Side-chain swaps in a minibinder for ATP synthase subunit delta

The target is ATP synthase subunit delta from Hyphomicrobiales.

Target sequence: MAQSSSPVSGVAERYAQSLFELARDDGSIDATESELLQYQQLIDENADFRRLVESPAFTSDDQLRAISAVVAETRPSGLVGNFLKVVAANRRLFALPSIVRGFRVMAAEHRGEVDAEVVSAHPLSDDQRRELRDALGRYTSKTVTMRESVDPAILGGLVVRIGSRQIDTSLRTKLSSLKLALKEVG

Starting binder sequence: DDEDEESIPSIRRQIRQATKEGGDLTDEEIREFFERLKERAERNGSSPALILFRFVKEIFERRLRRRQ

A model of the two together, with the target as the first chain:
């Protein structure tokens, strides 16, 4: 059957957001993130744990008791231990990798950090680089780390990806838009 | 249709309520779980029961070594 009960990103986001809010309230965002990464590493490195997390073959009760044994052995914070038990009890343990990724995005955003990917047709001068970083910092009100690349195919202008936004002022895109508009006027 | 039980406020409440249900499993509770899994694996021979038995056995043995 092609239909899957596979994780929906919305479900993973709700669990990640719930944990994030509690960690923020407790002042433990960074510690919580560190603990989640340790469990992700365990998934990556231990086939039995990976099977426990990913396989639909286990009952919720067995998953809950097994994860509780893992918590007793690994001794995470009470917040993370309780979280893992709730995820298992609700039969969402398979979503744990997605939950970890979502939490990390939320934690990075909370720290006021954002990456900007900047594509230009020609290398930016030092002055242009400084001006762009300053403008992006003002625009986002966050600390911006720029990753620059040169792609002559854009012909001119800039393409900037920052957070979930894209600002495309490239000549390539302007020409494509003009070509489309002329084709439809026919 | 399960969204109320898995809303953010509900998930947060569940996490806080889990704290009230007590601490970590004791060594005895883990032993009891291990013995139940052993019996099920012997009775059924199913792959899930065998995987859990092996995994929980490893955890229990690690806890015993930790107490040296």
């Amino acid at each position: 059957m092609a239909q899957s009960s596979s994780p929906v990103s919305g479900v993973a986001e709700r669990y990640a957001q719930s944990l994030f809010e509690l960690a923020r309230d407790d002042g433990s965002i960074d510690a919580t993130e560190s603990e989640l990464l340790q469990y992700q590493q365990l998934i990556d490195e231990n086939a039995d744990f990976r099977r426990l997390v990913e396989s639909p073959a286990f009952t919720s009760d067995d998953q809950l008791r097994a994860i509780s044994a893992v918590v007793a052995e690994t001794r995470p914070s009470g917040l993370v231990g309780n979280f893992l038990k709730v995820v298992a009890a609700n039969r969402r343990l398979f979503a744990l990798p997605s939950i970890v990724r979502g939490f990390r995005v939320m934690a990075a955003e909370h720290r006021g950090e954002v990456d900007a990917e900047v594509v230009s047709a020609h290398p930016l001068s030092d002055d242009q680089r400084r001006e762009l970083r300053d403008a992006l910092g003002r625009y986002t009100s966050k600390t911006v780390t720029m990753r620059e690349s040169v792609d002559p195919a854009i012909l001119g202008g800039l393409v900037v990806r920052i957070g979930s936004r894209q600002i495309d002022t490239s000549l390539r895109t302007k020409l494509s838009s003009l070509k489309l508009a002329l084709k439809e006027v026919g | 249709d399960d969204e109320d039980e898995e809303s953010i406020p509900s998930i947060r409440r569940q996490i806080r309520q889990a704290t009230k249900e007590g601490g970590d499993l004791t060594d005895e509770e883990i032993r009891e779980f291990f013995e139940r899994l052993k019996e099920r694996a012997e009775r059924n021979g199913s792959s899930p029961a065998l995987i859990l038995f092996r995994f929980v056995k490893e955890i229990f043995e690690r806890r015993l070594r930790r107490r040296q």

Every structure and outcome below expresses a computational view of the interface, and none is a laboratory measurement.

The first trial makes the swap G22Y in the loop after the binder's second helix. Here the swap raises predicted binding. Gly22 has no lasting contact with the target, whereas Tyr22 lies against the target's Leu64, Lys85 and Ala89 and forms a backbone hydrogen bond with Lys85. The binder's Ile15 also gains a backbone hydrogen bond to target Asn82, while its Asp24 leaves target Ala72. The ring probably helps by covering nonpolar surface, including the hydrocarbon stem of the lysine, that glycine cannot reach. This design becomes the parent, the best so far, on which the next swap is made and judged.

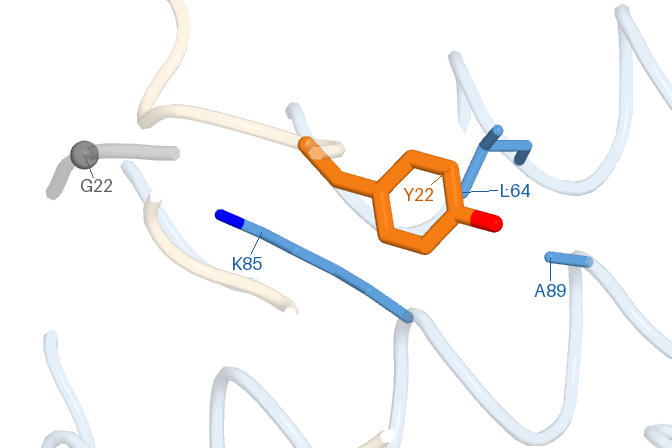
G22Y, with the old binder laid onto the new pose, shows the old residue in gray, the new one in orange, and target Leu64, Lys85 and Ala89 in blue. Here and below, any dashes link polar atoms that lie close in one sampled model; a bond that most other predictions lack is treated as absent in the text.

K20F, in the second helix, likely makes the binder neither tighter nor looser than the parent in the prediction. Neither lysine nor phenylalanine holds a contact with the target here, and an aromatic ring presumably earns little with no surface to cover. A salt bridge appears elsewhere, between binder Arg62 and target Glu73, without evident benefit. The parent stays.

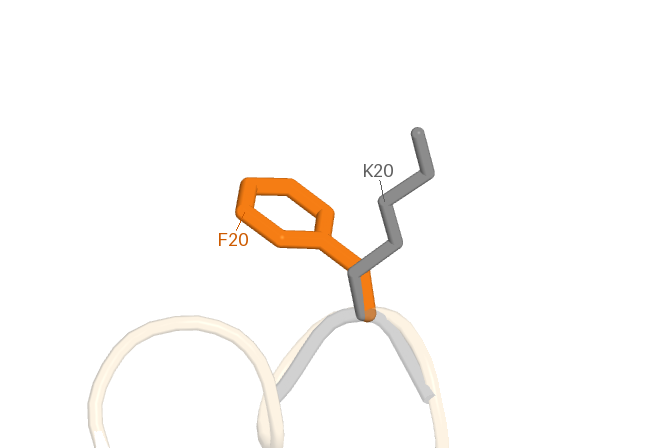
K20F is shown with no target residue near enough to draw.

Made together, R16F in the second helix and V56K in the fourth weaken predicted binding. Binder Arg16 rests against target Leu22, a contact that Phe16 does not keep, and position 56 has no regular partner on the target in either form. Among other shifts, binder Tyr22 loses its backbone hydrogen bond to target Lys85 as neighboring Gly23 gains one, and the fourth helix gives up some packing. Either the lost Leu22 contact or a charge that unsettles the fourth helix could be responsible. Both swaps are dropped.

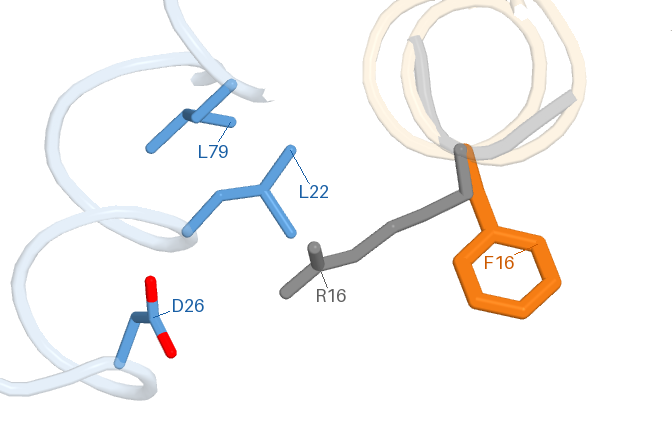
R16F is shown with target Leu22, Asp26 and Leu79.

Next comes A18M in the second helix, and here predicted binding holds steady. Ala18 touches target Asn82, and the longer methionine extends to target Lys85 and Val86 as well. At the same time, binder Tyr22 loses its packing against target Lys85 and Ala89. The two binder side chains may compete for one patch, so that the gain of one cancels the loss of the other. The parent keeps alanine.

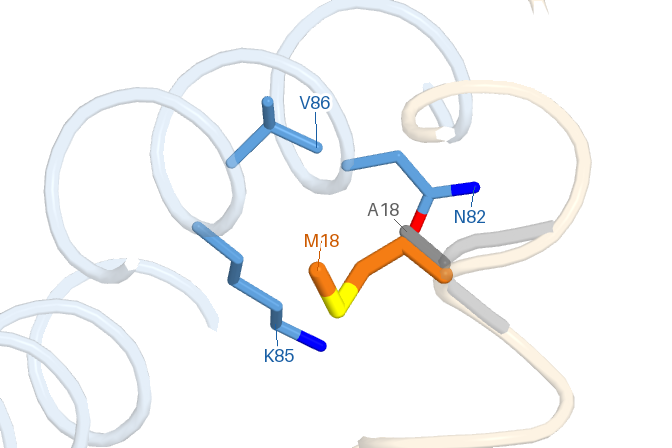
A18M is shown with target Asn82, Lys85 and Val86.

E6D, in the first helix, is predicted to make a tighter binder than the parent. Like glutamate, Asp6 forms a backbone hydrogen bond to target Arg14, a hydrogen bond to target Tyr15 and a salt bridge with target Arg92, although it does not pack against Tyr15 in this model. Farther off, binder Arg63 gains a salt bridge with target Glu73. A shorter acid may hold the same polar partners with less flexibility to lose, but the contacts do not settle the cause. Asp6 is carried forward.

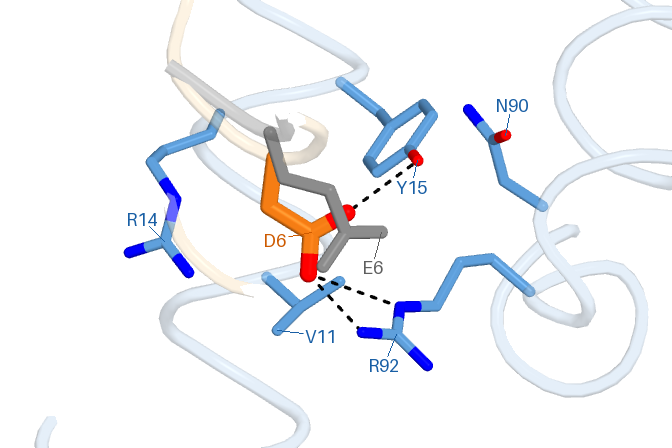
E6D is shown among target residues that include Arg14, Tyr15 and Arg92.

In the binder's fourth helix, F55A weakens modelled binding. Phe55 sits among the target's Asp48, Phe49, Leu52 and Val70, while alanine reaches only Asp48. Binder Ile59 also comes away from target Ala69. Removing the ring probably leaves a largely hydrophobic hollow unfilled, and the swap is discarded.

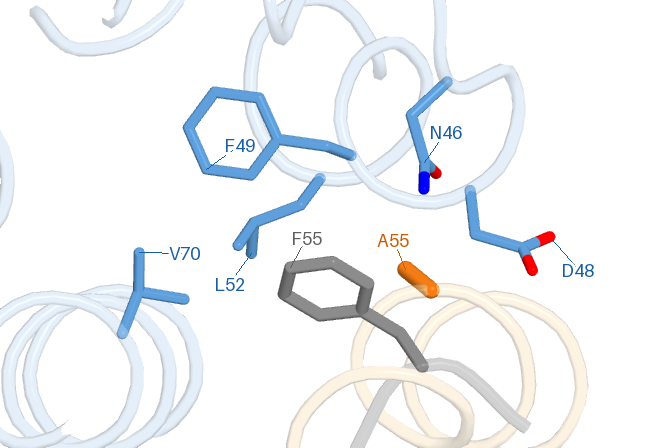
F55A is shown with target Asn46, Asp48, Phe49, Leu52 and Val70.

Farther along the same helix, R63S lowers predicted binding. Arg63 lies against target Ala72, hydrogen bonds to its backbone and pairs with target Glu73, whereas serine only grazes Glu73. The reach and charge of arginine appear to be worth more than any repulsion from the target's nearby Arg75. The parent retains Arg63.

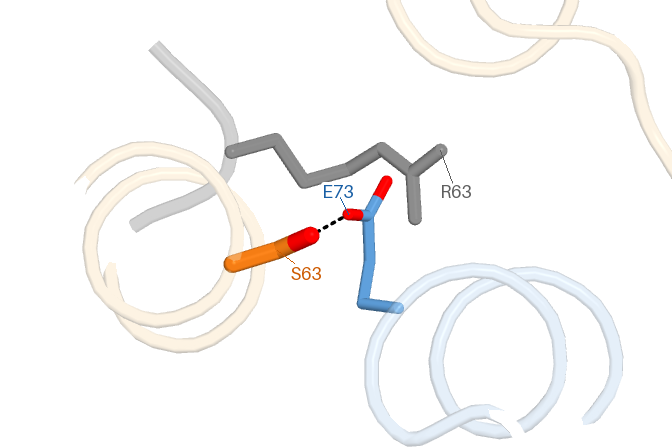
R63S is shown with target Glu73, the old binder laid onto the new pose.

I51L and R66H, both in the fourth helix, are expected to make a looser binder than the parent. Ile51 contacts the target's Asp48, Arg51 and Phe58, and the differently branched leucine keeps only Arg51. His66 loses the salt bridge that arginine makes with target Glu73, along with the hydrogen bond to that residue's backbone. Binder Arg63 loses its bridge to Glu73 too. Since both sites give something up, the cost cannot be assigned to one of them, and neither swap is kept.

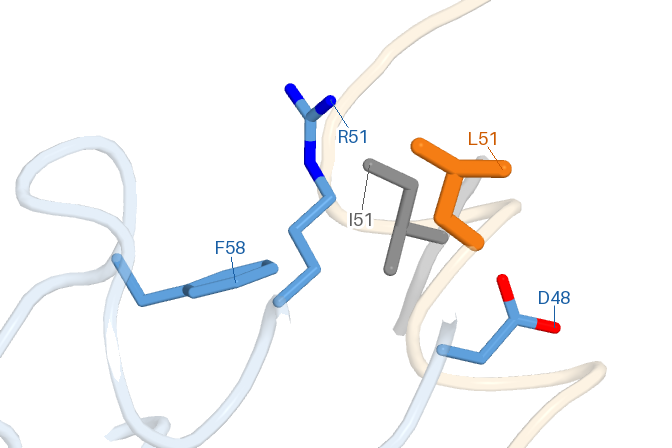
I51L is shown with target Asp48, Arg51 and Phe58.

Also in the fourth helix, L52Y greatly weakens predicted binding. The binder's Leu52 fits against target Phe58 and Asp62, but tyrosine settles on target Ala66 and Ala69 instead. Binder Ile59 is then parted from target Ala69 and Val70, and binder Arg63 loses its hydrogen bond to the backbone of target Ala72. The ring seems too bulky for the leucine's place and may disturb the seating of the helix over several turns. The parent is unchanged.

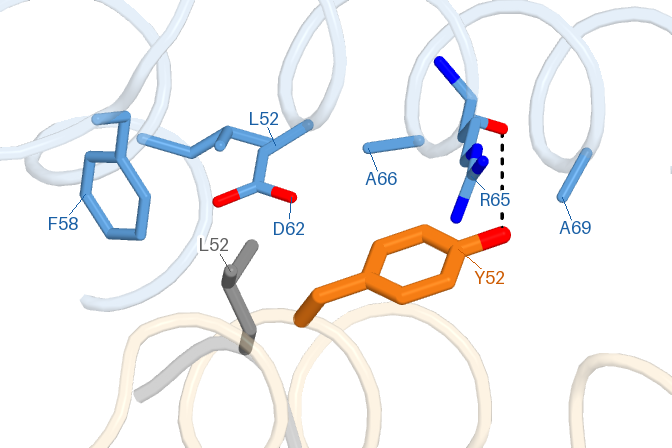
L52Y is shown among target residues that include Phe58, Asp62, Ala66 and Ala69.

The next trial combines F55W and E58P in that helix, and here computed binding falls sharply. Trp55 keeps the target's Asp48, Phe49 and Val70 but misses its Leu52. Pro58 gives up the hydrogen bond from glutamate to target Asn46, and the salt bridge between binder Arg54 and target Asp48 disappears. Proline lacks the amide hydrogen that a helix uses for its own hydrogen bonds, and tryptophan may crowd the site, so either could do harm. Both are set aside.

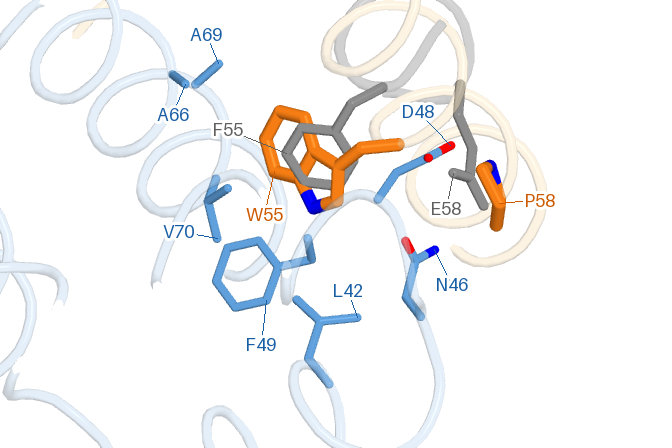
F55W and E58P are shown among target residues that include Asn46, Asp48, Phe49 and Val70.

E29W, in the third helix, likely makes the binder looser than the parent, by prediction. Glu29 only brushes target Arg65, while tryptophan packs against it. In the preceding binder loop, however, Asp24 loses its salt bridge with target Lys85, and the backbone hydrogen bond to that lysine passes from Tyr22 to Gly23. Binder Arg63 also loses its hydrogen bond to target Ala72. The new packing may not repay these disturbances or the removal of an acid near an arginine. Glu29 stays.

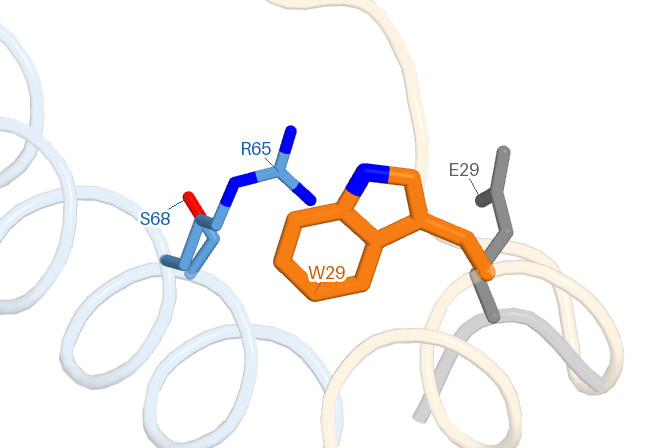
E29W is shown with target Arg65 and Ser68.

Introduced together, I8E in the second helix and P48H in the fourth strengthen predicted binding. Glu8 still lies against the target's Arg14 and Gln17, and meets its Ser18 through a backbone hydrogen bond where isoleucine packs. His48 touches target Ala57 and Phe58, just as proline does. Glutamate may suit this polar surface despite the like charge of target Glu21, or histidine may sit better against Phe58, but the trial cannot separate the two. Both swaps enter the parent.

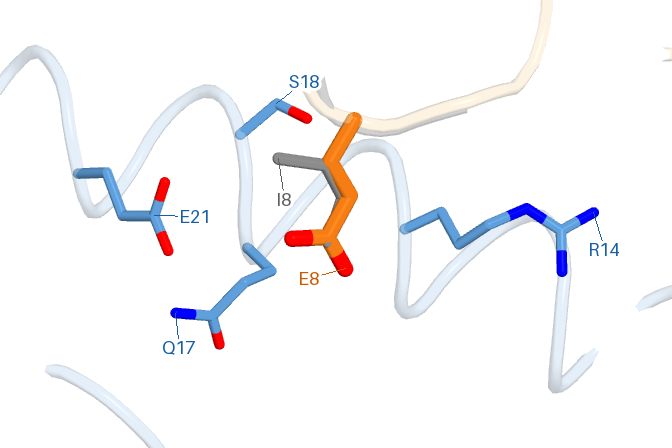
I8E is shown with target Arg14, Gln17, Ser18 and Glu21.

I15V and I51V shorten side chains in the second and fourth helices, and here predicted binding stays level. Val15 preserves packing with the target's Leu22, Phe83 and Val86 and the backbone hydrogen bond to its Asn82, which it now also rests against. Val51 preserves contact with target Asp48, Arg51 and Phe58. Valine branches next to the backbone as isoleucine does, which may explain why it holds contacts at position 51 that leucine lets go. The parent keeps both isoleucines.

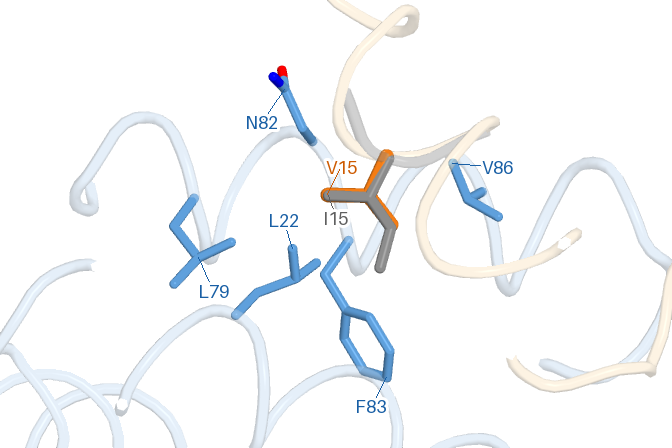
I15V is shown with target Leu22, Leu79, Asn82, Phe83 and Val86.

R12K with K20F, both in the second helix, is expected to give a binder neither tighter nor looser than the parent. Lys12 reproduces arginine's packing against target Ser18, Glu21 and Leu22 and its salt bridge with Glu21, while Phe20 again finds no partner. Either long, positive side chain appears to serve at position 12. Neither swap is adopted.

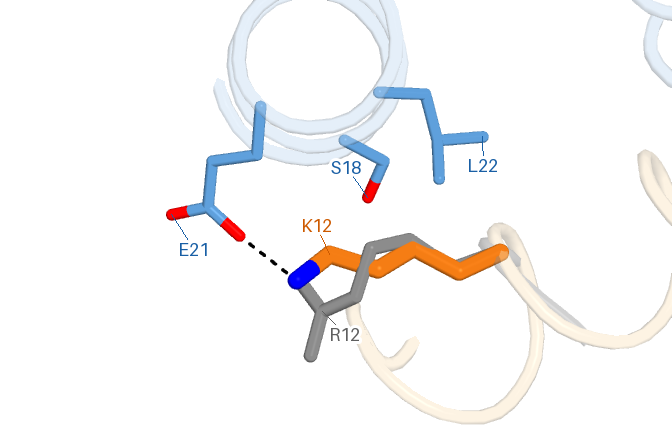
R12K is shown with target Ser18, Glu21 and Leu22.

Taken alone, I51V leaves modelled binding as it is. Valine again meets the same target residues as isoleucine, and binder Ser47 adds a hydrogen bond to target Arg51. The extra methyl group of isoleucine thus seems dispensable, though removing it brings no advantage and the parent stands.

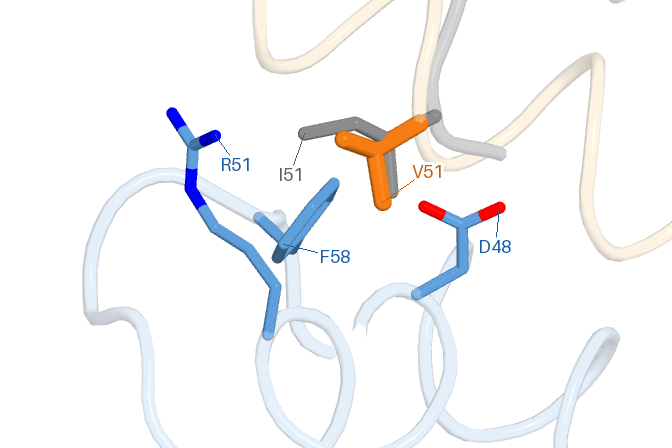
I51V is shown with target Asp48, Arg51 and Phe58.

K20F now returns by itself on the current parent, where it keeps predicted binding steady. Neither side chain engages the target, which supports the view that binder position 20 lies outside the interface. Lys20 remains.

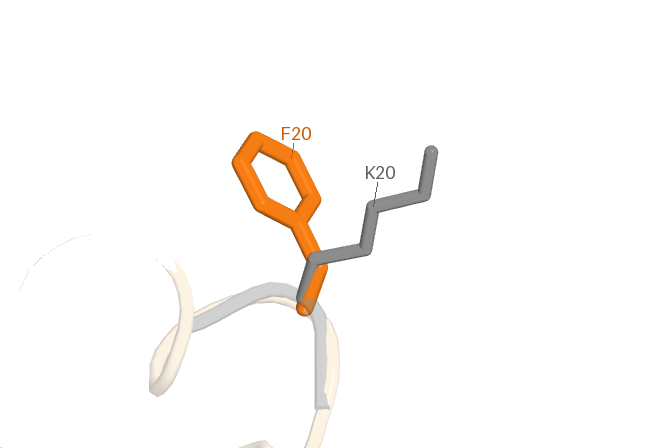
K20F is shown without target residues, none being close enough to draw.

R62Y, in the fourth helix, is predicted to make a much looser binder than the parent. Arg62 only skims target Glu73, tyrosine has no lasting contact, and neighboring binder Arg63 stops packing against target Ala72. Losing a positive charge near Glu73 may contribute, but these small changes do not explain so large a loss. The swap is dropped.

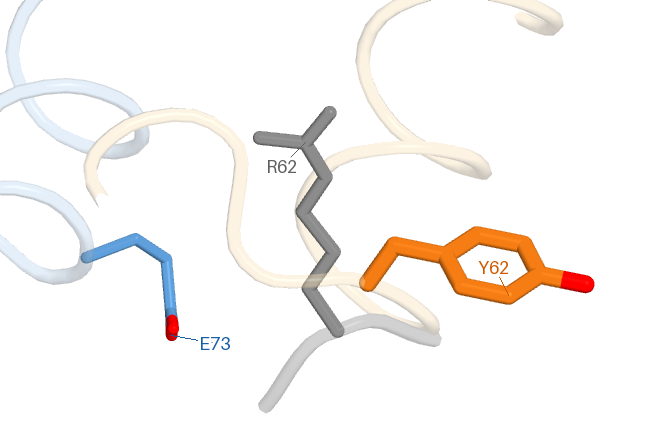
R62Y is shown with target Glu73.

In the binder's first helix, E5D leaves predicted binding unchanged. Both acids make only glancing contact with target Tyr15 and Asn90. Unlike position 6, this site has no firm polar partners, so side-chain length probably matters little. The parent keeps Glu5.

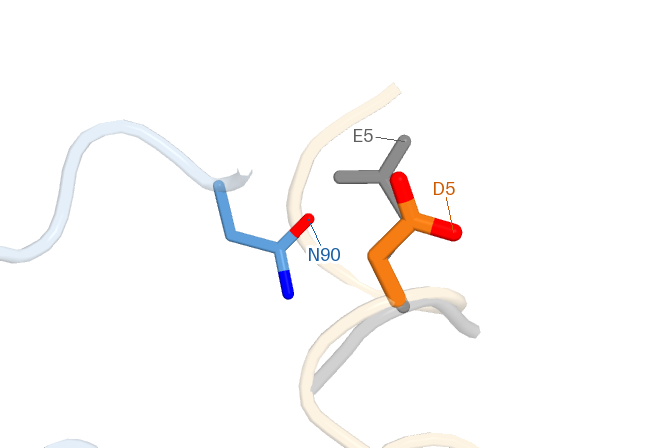
E5D is shown with target Asn90.

The best design overall carries E6D, I8E, G22Y and P48H. It is predicted to bind far better than the starting design, and its interface is modelled with confidence.

Final binder sequence: DDEDEDSEPSIRRQIRQATKEYGDLTDEEIREFFERLKERAERNGSSHALILFRFVKEIFERRLRRRQ

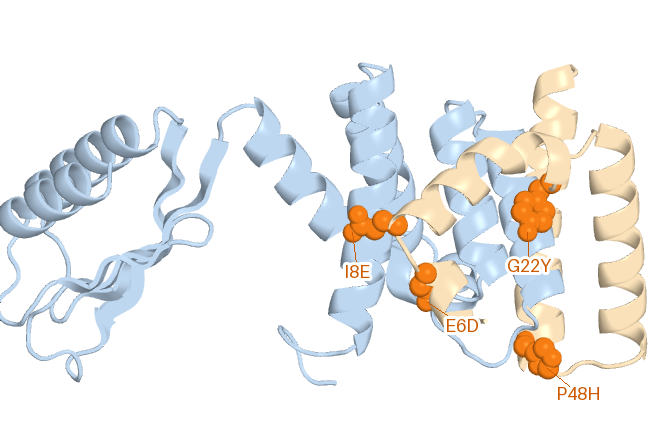
The final complex is shown with the target in pale blue, the binder in pale orange and the side chains that differ from the start as orange spheres.

The predictions favor a binder that meets this target's nonpolar patches with side chains of matching size. These are tyrosine at binder position 22, over target Leu64, Lys85 and Ala89; phenylalanine at 55, against target Phe49, Leu52 and Val70; and leucine at 52, with either isoleucine or valine at 15 and 51. Around these they favor complementary charges: aspartate at binder position 6 for target Arg92 and Tyr15, arginine or lysine at 12 for target Glu21, and arginines at 62, 63 and possibly 66 near target Glu73. Binder Glu8 and His48 are favored as a pair, while the swaps at positions 5, 18 and 20 make little difference.

The predictions disfavor cutting the binder's Phe55 or Arg63 down to a small residue, and placing a large aromatic ring at position 29, 52 or 62. They also count against R16F with V56K, I51L with R66H, and F55W with E58P, although these are judged only as pairs. Added bulk appears to pay where it reaches uncovered target surface and leaves the main existing contacts in place.